Designing a minibinder against a RES domain protein

A phenylalanine on a loop of the target offers a binder an aromatic ring to pack against, beside a helical patch of alanines and leucines. The target is a RES domain-containing protein from a Vulcanimicrobiota bacterium, possibly a single domain of it, and the binder is a helical miniprotein of 90 residues. Every structure and binding outcome here comes from computation, with nothing measured.

Target sequence: MIRAWRLTRRTHAVPSSAAFSGRGAELNGGRWNAVGTPAAYGSASAALAALEYLVHVDPEELPADLVFAEVSFDEVDVESCTPPPGWRESGSETAVTFGEAWLHEQRSLVLAVPSAVIAFEMNYVFNPAHDRAGTLTVAENLIDFIFDDRLLPLSGRQEHPRQGP

Starting binder: SLRHAAEIAEMRRLLATGSDENAEIALDEVGRLAETGSKLLRRLYRHAEEAAEEHRASTDPKEAAMPKLNVEIVMLAFIREDEIEEREAQ

The two are predicted to dock like this:
Amino acid sequence: MIRAWRLTRRTHAVPSSAAFSGRGAELNGGRWNAVGTPAAYGSASAALAALEYLVHVDPEELPADLVFAEVSFDEVDVESCTPPPGWRESGSETAVTFGEAWLHEQRSLVLAVPSAVIAFEMNYVFNPAHDRAGTLTVAENLIDFIFDDRLLPLSGRQEHPRQGP
Amino acid sequence: SLRHAAEIAEMRRLLATGSDENAEIALDEVGRLAETGSKLLRRLYRHAEEAAEEHRASTDPKEAAMPKLNVEIVMLAFIREDEIEEREAQ
Repeated sequence: MIRAWRLTRRTHAVPSSAAFSGRGAELNGGRWNAVGTPAAYGSASAALAALEYLVHVDPEELPADLVFAEVSFDEVDVESCTPPPGWRESGSETAVTFGEAWLHEQRSLVLAVPSAVIAFEMNYVFNPAHDRAGTLTVAENLIDFIFDDRLLPLSGRQEHPRQGP
Repeated sequence: SLRHAAEIAEMRRLLATGSDENAEIALDEVGRLAETGSKLLRRLYRHAEEAAEEHRASTDPKEAAMPKLNVEIVMLAFIREDEIEEREAQ
């Protein structure tokens, strides 16, 4: 059994299986999927999952409801890849083309990929459309990620801009 | 390779043992490396250090092991920044 983690807003992880539905990446695209194709993402360690999130947000604007969701899966369902040249570049078309082929061909349930954040660390891509997707076991318990800003210097304690109606 | 490969390897080894003492040593090491780092890296280090202080002050046996996850996050953040700096110096 292999474990992977994703850090996300609690509102996107109720029930916990929603954290691995692939809906977020379907709407916004990801490194290994195009907009319109569901794909779920996780990291091989909780620390990497946290860093994956944190490098893309303003640290002064961190949500207060961040949680780790955990998924377990069988090693036999994991495909290793040699990533295509240029996979690490932001908006990489070769990474998206590679991942789209893997997703549409449904070769395997889980693809092991390097992290663009730290290339010798591993992330996992999950195909929600794969016929074995029901074998993914998402832990019911979510683990709070507490990043208390009362002890941080500066205005990191400020409220984010209010949403308009 | 990374300019701090030996320090990074040692921090990984210390954290892999699961020992609170080794996690404290790793925290001290990454703290020295983080002093000139980005705002994100320094903020992550300060949070990890404060959590470690709370753990050291706790007398509740259920309040747990040293919060090693925070140290791991700082270490990974440093590794990322060191790799970026190395690439830009090339």

That phenylalanine is the target's Phe120, initially touched by binder Leu2 and Ile79. The binder's fourth helix lays Leu69, Ile73 and Leu76 across the patch around target Ala47, while its third helix meets target Pro59 and Phe147. Mutations always refer to the binder, and each candidate is built on and compared with the best design so far.

I73L is predicted to bind much worse. Binder Ile73, on the fourth helix, packs against target Ala47, Ala50 and Phe145, whereas the leucine version yields no reliable binding arrangement. The two side chains are equal in size but branch at different carbons, so shape may matter in this setting.

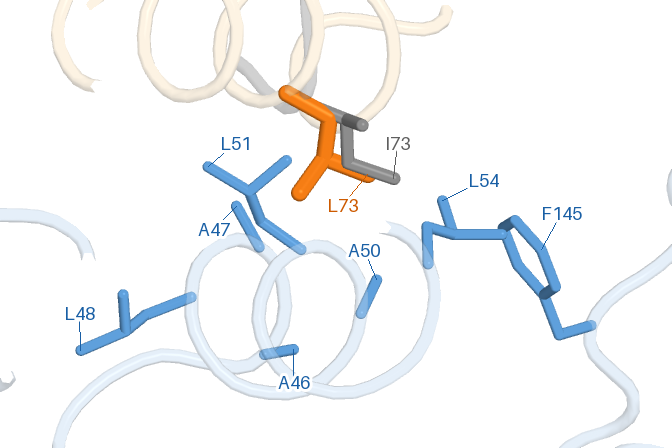
I73L near target Ala47, Ala50 and Phe145, with the old side chain gray, the new one orange and target residues blue. Each close-up shows one of several predicted models, with close polar atoms joined by dashes; the text goes by what most predictions agree on, which may be fewer bonds.

L44F is predicted to be neutral. On the binder's third helix, Leu44 touches target Phe147, and the phenylalanine keeps that contact while also reaching target Leu54. Binder His4, Ala5 and Ile8 settle against target Phe120 too. There seems to be room for a ring, but the added contacts bring no clear advantage and Leu44 stays.

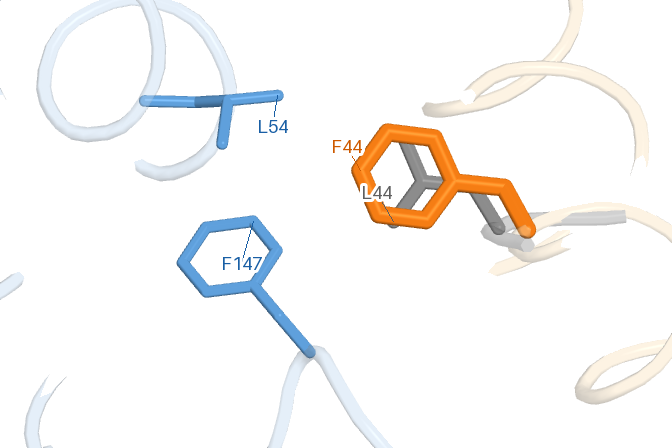
L44F with target Leu54 and Phe147.

With L76F, predicted affinity decreases sharply. Binder Leu76 nestles among target Ala47, Leu48 and Ile118, and its replacement leaves the binder without a dependable placement. A rigid aromatic ring is probably too bulky for a space that suits leucine.

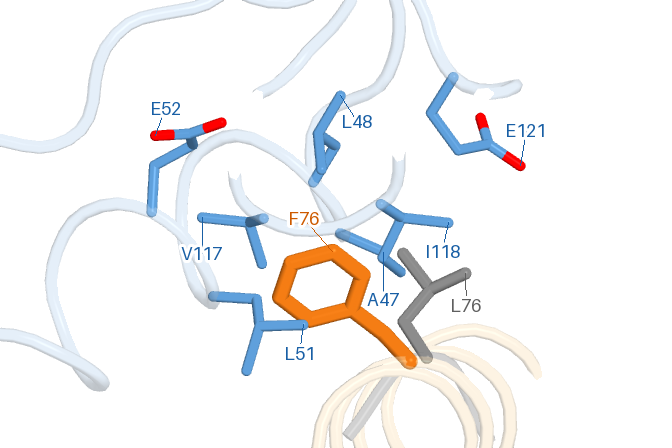
L76F among target Ala47, Leu48, Leu51 and Ile118.

H4G/M11I gives a large predicted loss. Neither of these first-helix residues holds a steady contact with the target, yet the complex can no longer be modelled with confidence. Glycine and the beta-branched isoleucine are both poorer helix formers than what they replace, so the binder's own structure may suffer, though their effects cannot be separated.

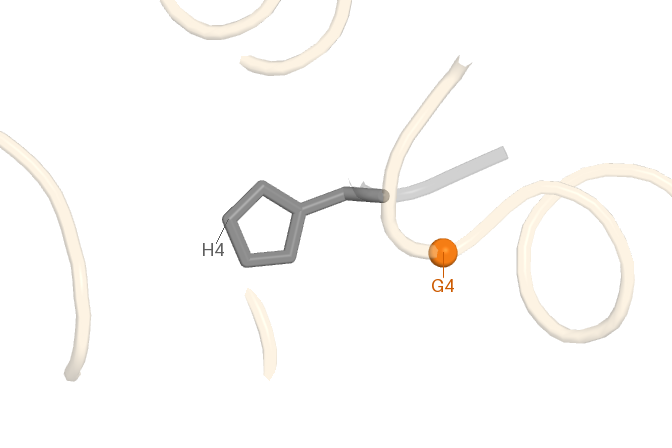
H4G, with no target residue close enough to be drawn.

I79R is predicted to be strongly deleterious. Binder Ile79 rests on target Ile118 and Phe120, and no convincing docked structure emerges with arginine. The likely cost is putting a long, charged group where a compact hydrocarbon covers two nonpolar side chains.

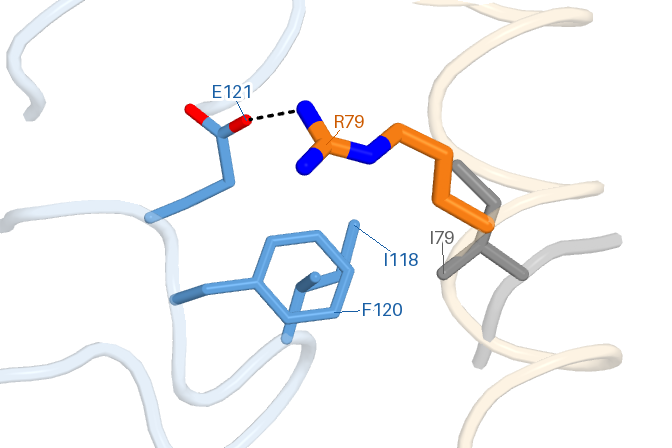
I79R beside target Ile118, Phe120 and Glu121.

A51L is predicted to stabilize the complex, and it becomes the best design so far. Neither alanine nor leucine at this third-helix position makes a steady target contact. What changes is that binder Leu40 and Leu44 now pack on target Leu54. The effect looks indirect, with the larger side chain perhaps adjusting how the helix sits.

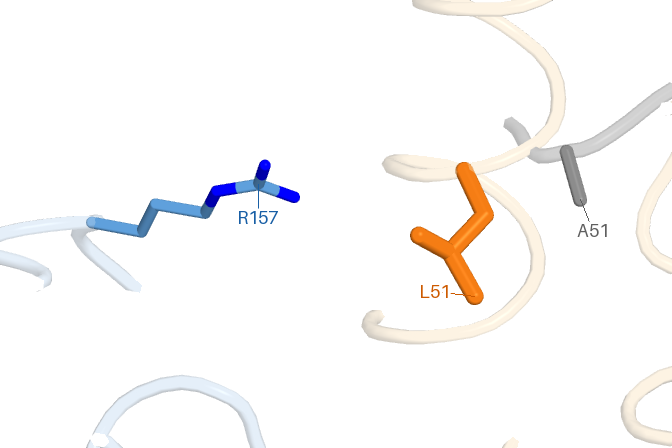
A51L with target Arg157.

N70Q/A77M is predicted to bind worse. Binder Asn70 only grazes target Phe145 and Ile146, and Ala77 only grazes target Leu51. The longer Gln70 hydrogen bonds to the backbone of target Ile146 and Asp148, and Met77 reaches target Leu154. However, the binder shifts, losing the packing of its Leu40 and Leu44 on target Leu54 and of its His47 on target Asp148. The new contacts apparently do not repay that.

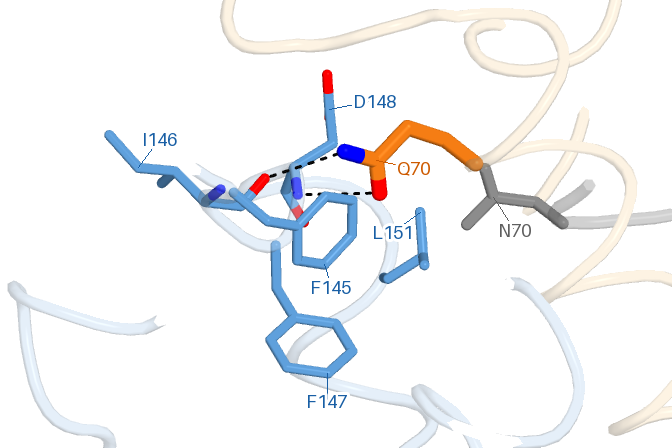
N70Q near target Phe145, Ile146, Phe147 and Asp148.

I73L, now on the A51L background, is again predicted to bind far worse. The isoleucine's packing on target Ala47, Ala50 and Phe145 gives way to a model with no trustworthy placement, so A51L is not enough to accommodate this swap.

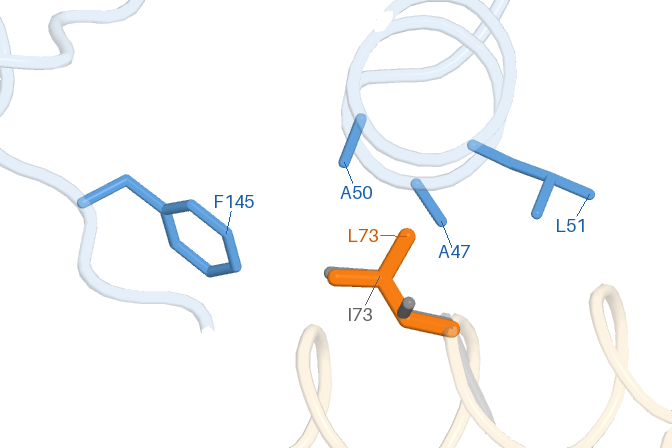
I73L with target Ala47, Ala50, Leu51 and Phe145.

For N70Q alone, predicted affinity decreases. The glutamine again turns a glancing contact into hydrogen bonds with the backbone of target Ile146 and Asp148, and packs on target Phe145 and Phe147. Again the binder moves and gives up the same Leu54 and Asp148 contacts on the target. An attractive hydrogen bond can be a poor trade if forming it displaces the rest of the interface.

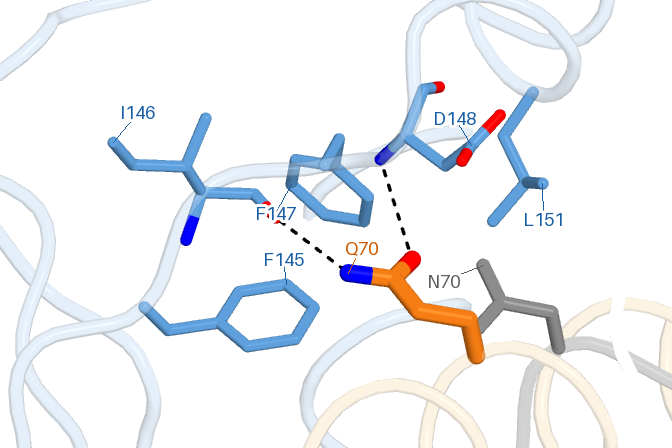
N70Q with target residues Phe145 through Asp148 and Leu151.

A77M alone is predicted to destabilize the complex greatly. Where alanine scarcely meets target Leu51, methionine packs against it and target Leu154. The binder shifts, and its Leu40 and Leu44 come off target Leu54. A small residue may let the helices sit closer here, although the contacts do not explain why this loss exceeds that of the pair with N70Q.

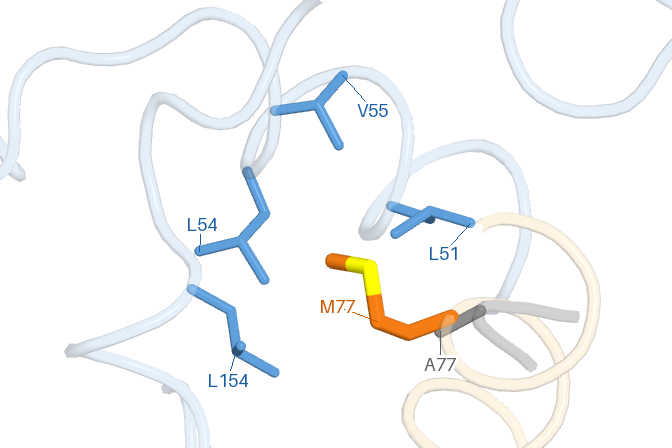
A77M among target Leu51, Leu54, Val55 and Leu154.

K39N/N70W brings a steep predicted loss. Binder Lys39, initially paired with target Glu60, has no steady partner by now, while Asn70 lies lightly against target Phe145 and Ile146. The double mutant has no reliable bound arrangement. Crowding by tryptophan would fit the glutamine result, but K39N may contribute as well.

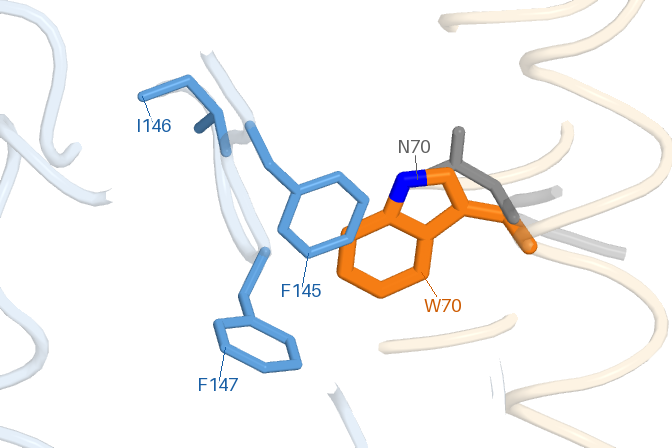
N70W beside target Phe145, Ile146 and Phe147.

R80E/E83R is predicted to be highly deleterious. Binder Arg80 packs on target Val55 and Val117, and binder Glu83 forms a salt bridge with target Arg88. With the charges exchanged, the binder finds no credible placement. Glutamate offers less hydrocarbon for packing than arginine, and Arg83 would face a like charge, so either mutation could be responsible.

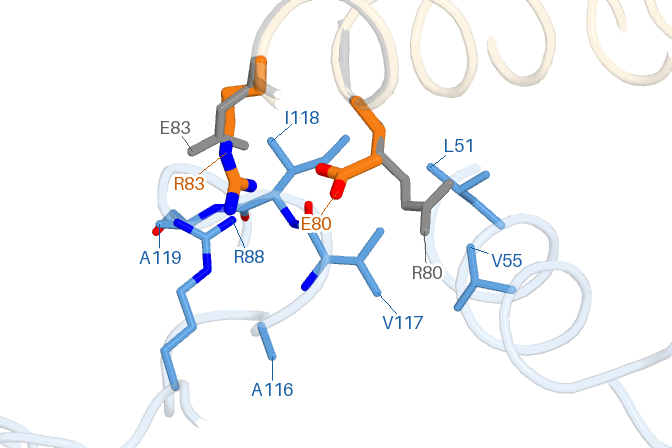
R80E/E83R near target Val55, Arg88 and Val117.

L51F/R80E is predicted to bind much worse. Binder Leu51 has no steady target contact to lose, whereas Arg80 lies on target Val55 and Val117, and the resulting model is too uncertain to read. Both candidates carrying R80E fare badly, which casts suspicion on it without isolating it.

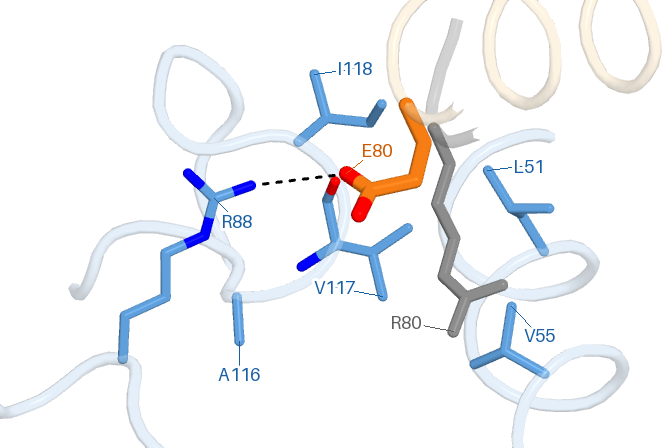
R80E near target Leu51, Val55 and Val117.

With I73L/D82Q, predicted affinity increases, and this becomes the best design so far. Binder Leu73 keeps target Ala50 but exchanges Ala47 and Phe145 for target Leu51 and Phe147. Binder His4, Ala5 and Ile8 gain packing on target Phe120, while the salt bridge from binder Glu83 to target Arg88 disappears. Position 82 has no steady target contact before or after.

Since I73L alone gives a large predicted loss on this same background, D82Q changes how that mutation is received. Removing a charge from an acidic stretch might steady the fourth helix, but the contacts do not establish this, and D82Q is never tested by itself.

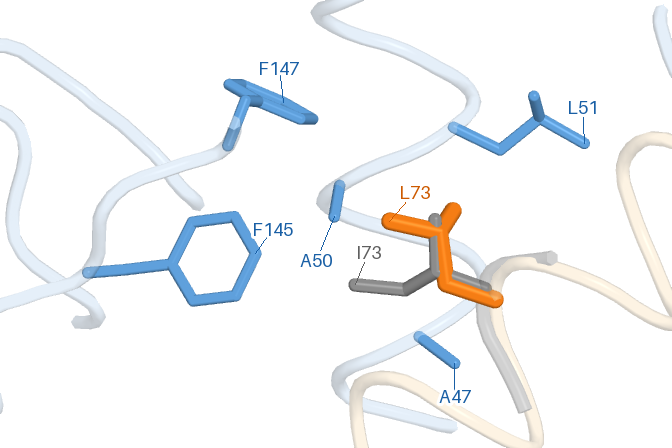
I73L with target Ala47, Ala50, Leu51, Phe145 and Phe147.

L2M/E83L is predicted to destabilize the complex severely. Binder position 2 now lacks a steady contact with either side chain. Glu83 only brushes target Arg88, Ile118 and Phe120, whereas Leu83 packs on Phe120. The binder shifts, its His4 and Ala5 leave that ring, and its Arg12 moves onto it, losing a hydrogen bond to target Ser45. Leu83 may compete with the first helix for the ring, though L2M cannot be excluded.

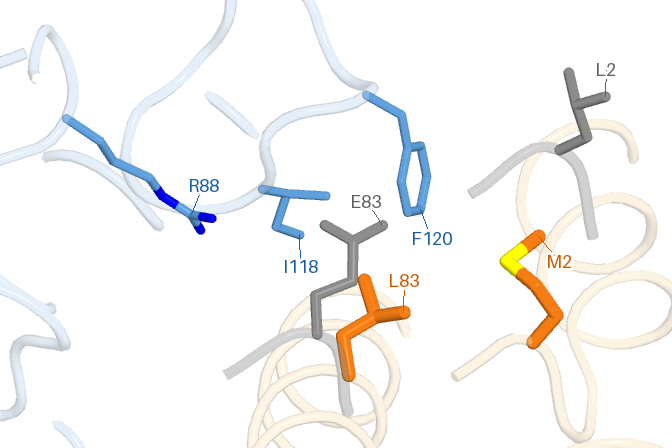
L2M/E83L with target Arg88, Ile118 and Phe120.

V74T/A77M gives a predicted loss. Binder Thr74 touches target Leu151, where valine had no steady contact, and Met77 reaches target Leu54, where alanine only skimmed target Leu51. Meanwhile binder Leu40 loses target Leu54 and binder Leu69 loses target Ala47. As in the other Met77 candidates, new packing seems to come at the expense of existing packing, though the threonine's share is unknown.

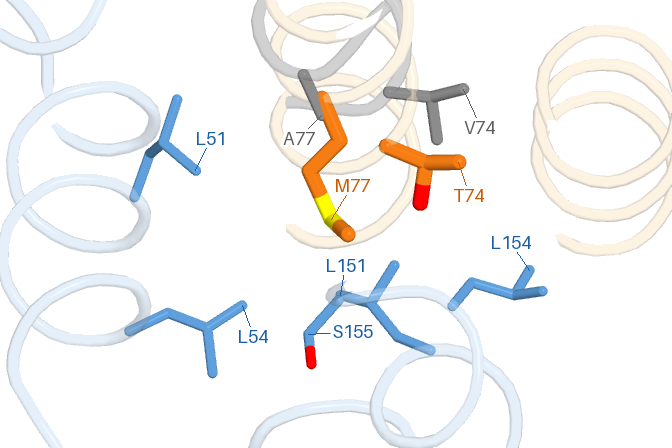
V74T/A77M near target Leu51, Leu54, Leu151 and Leu154.

For L40R, predicted affinity falls a long way. Binder Leu40 packs on target Leu54, but the arginine ends up near the like charge of target Arg157. The binder shifts, with its Leu44 leaving target Leu54 and its His4 leaving target Phe120. Lost hydrophobic packing and charge repulsion plausibly both contribute.

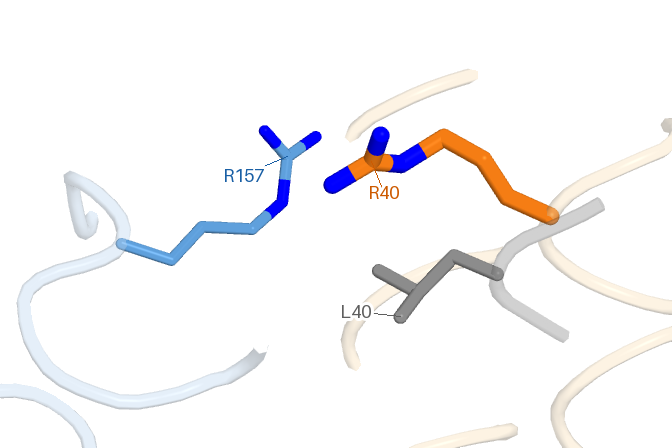
L40R with target Arg157.

R12K/E72I is predicted to bind far worse. Binder Arg12 hydrogen bonds to target Ser45 and forms a salt bridge with target Glu121, while binder Glu72 rests against target Ala47. No dependable complex is obtained after the change. Lysine keeps the charge but lacks arginine's reach and forked hydrogen-bonding group, and isoleucine adds bulk near the backbone, so either could be at fault.

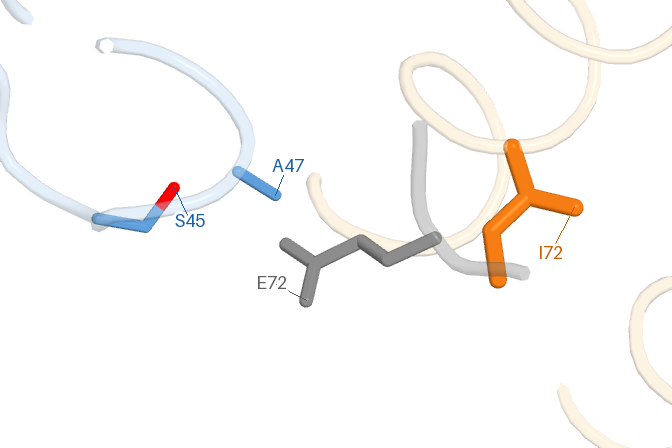
E72I beside target Ser45 and Ala47.

The best design overall is A51L/I73L/D82Q. It is predicted to bind much better than the starting binder, and its interface is modelled with confidence.

Final binder: SLRHAAEIAEMRRLLATGSDENAEIALDEVGRLAETGSKLLRRLYRHAEELAEEHRASTDPKEAAMPKLNVELVMLAFIREQEIEEREAQ

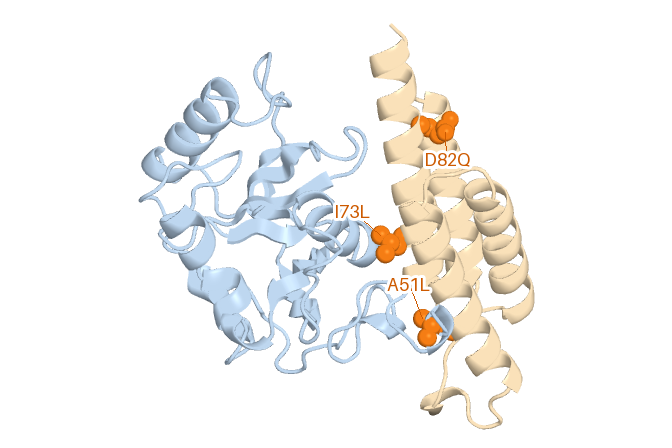
The whole final complex, with the target pale blue, the binder pale orange and the side chains that differ from the start as orange spheres.

The predictions favor aliphatic side chains of closely matched size along the binder's fourth helix. Leu69 covers target Ala46, Ala47, Phe68 and Phe145, Leu76 fits against target Ala47, Leu48 and Ile118, and Ile79 meets target Ile118 and Phe120. Leucine at binder position 73 is favored only in the company of Gln82. The long side chain of binder Arg80 lies across target Leu51, Val55, Val117 and Ile118.

Around that core, the models favor nonpolar residues at binder positions 40 and 44 against target Leu54, helped indirectly by leucine at binder position 51, and the first helix resting on target Phe120. The polar anchors are binder Arg12 with target Ser45 and Glu121, binder Arg43 with target Asp148, and binder His47 with the backbone of target Ile146, although none is tested alone.

The changes to avoid, by these predictions, are arginine at binder positions 40 or 79, an aromatic ring at 76, and longer side chains at 70 or 77. Charge reversal at 80 is also suspect. On this target, an added contact tends to be a predicted loss when it pulls the binder off the hydrophobic packing it already has.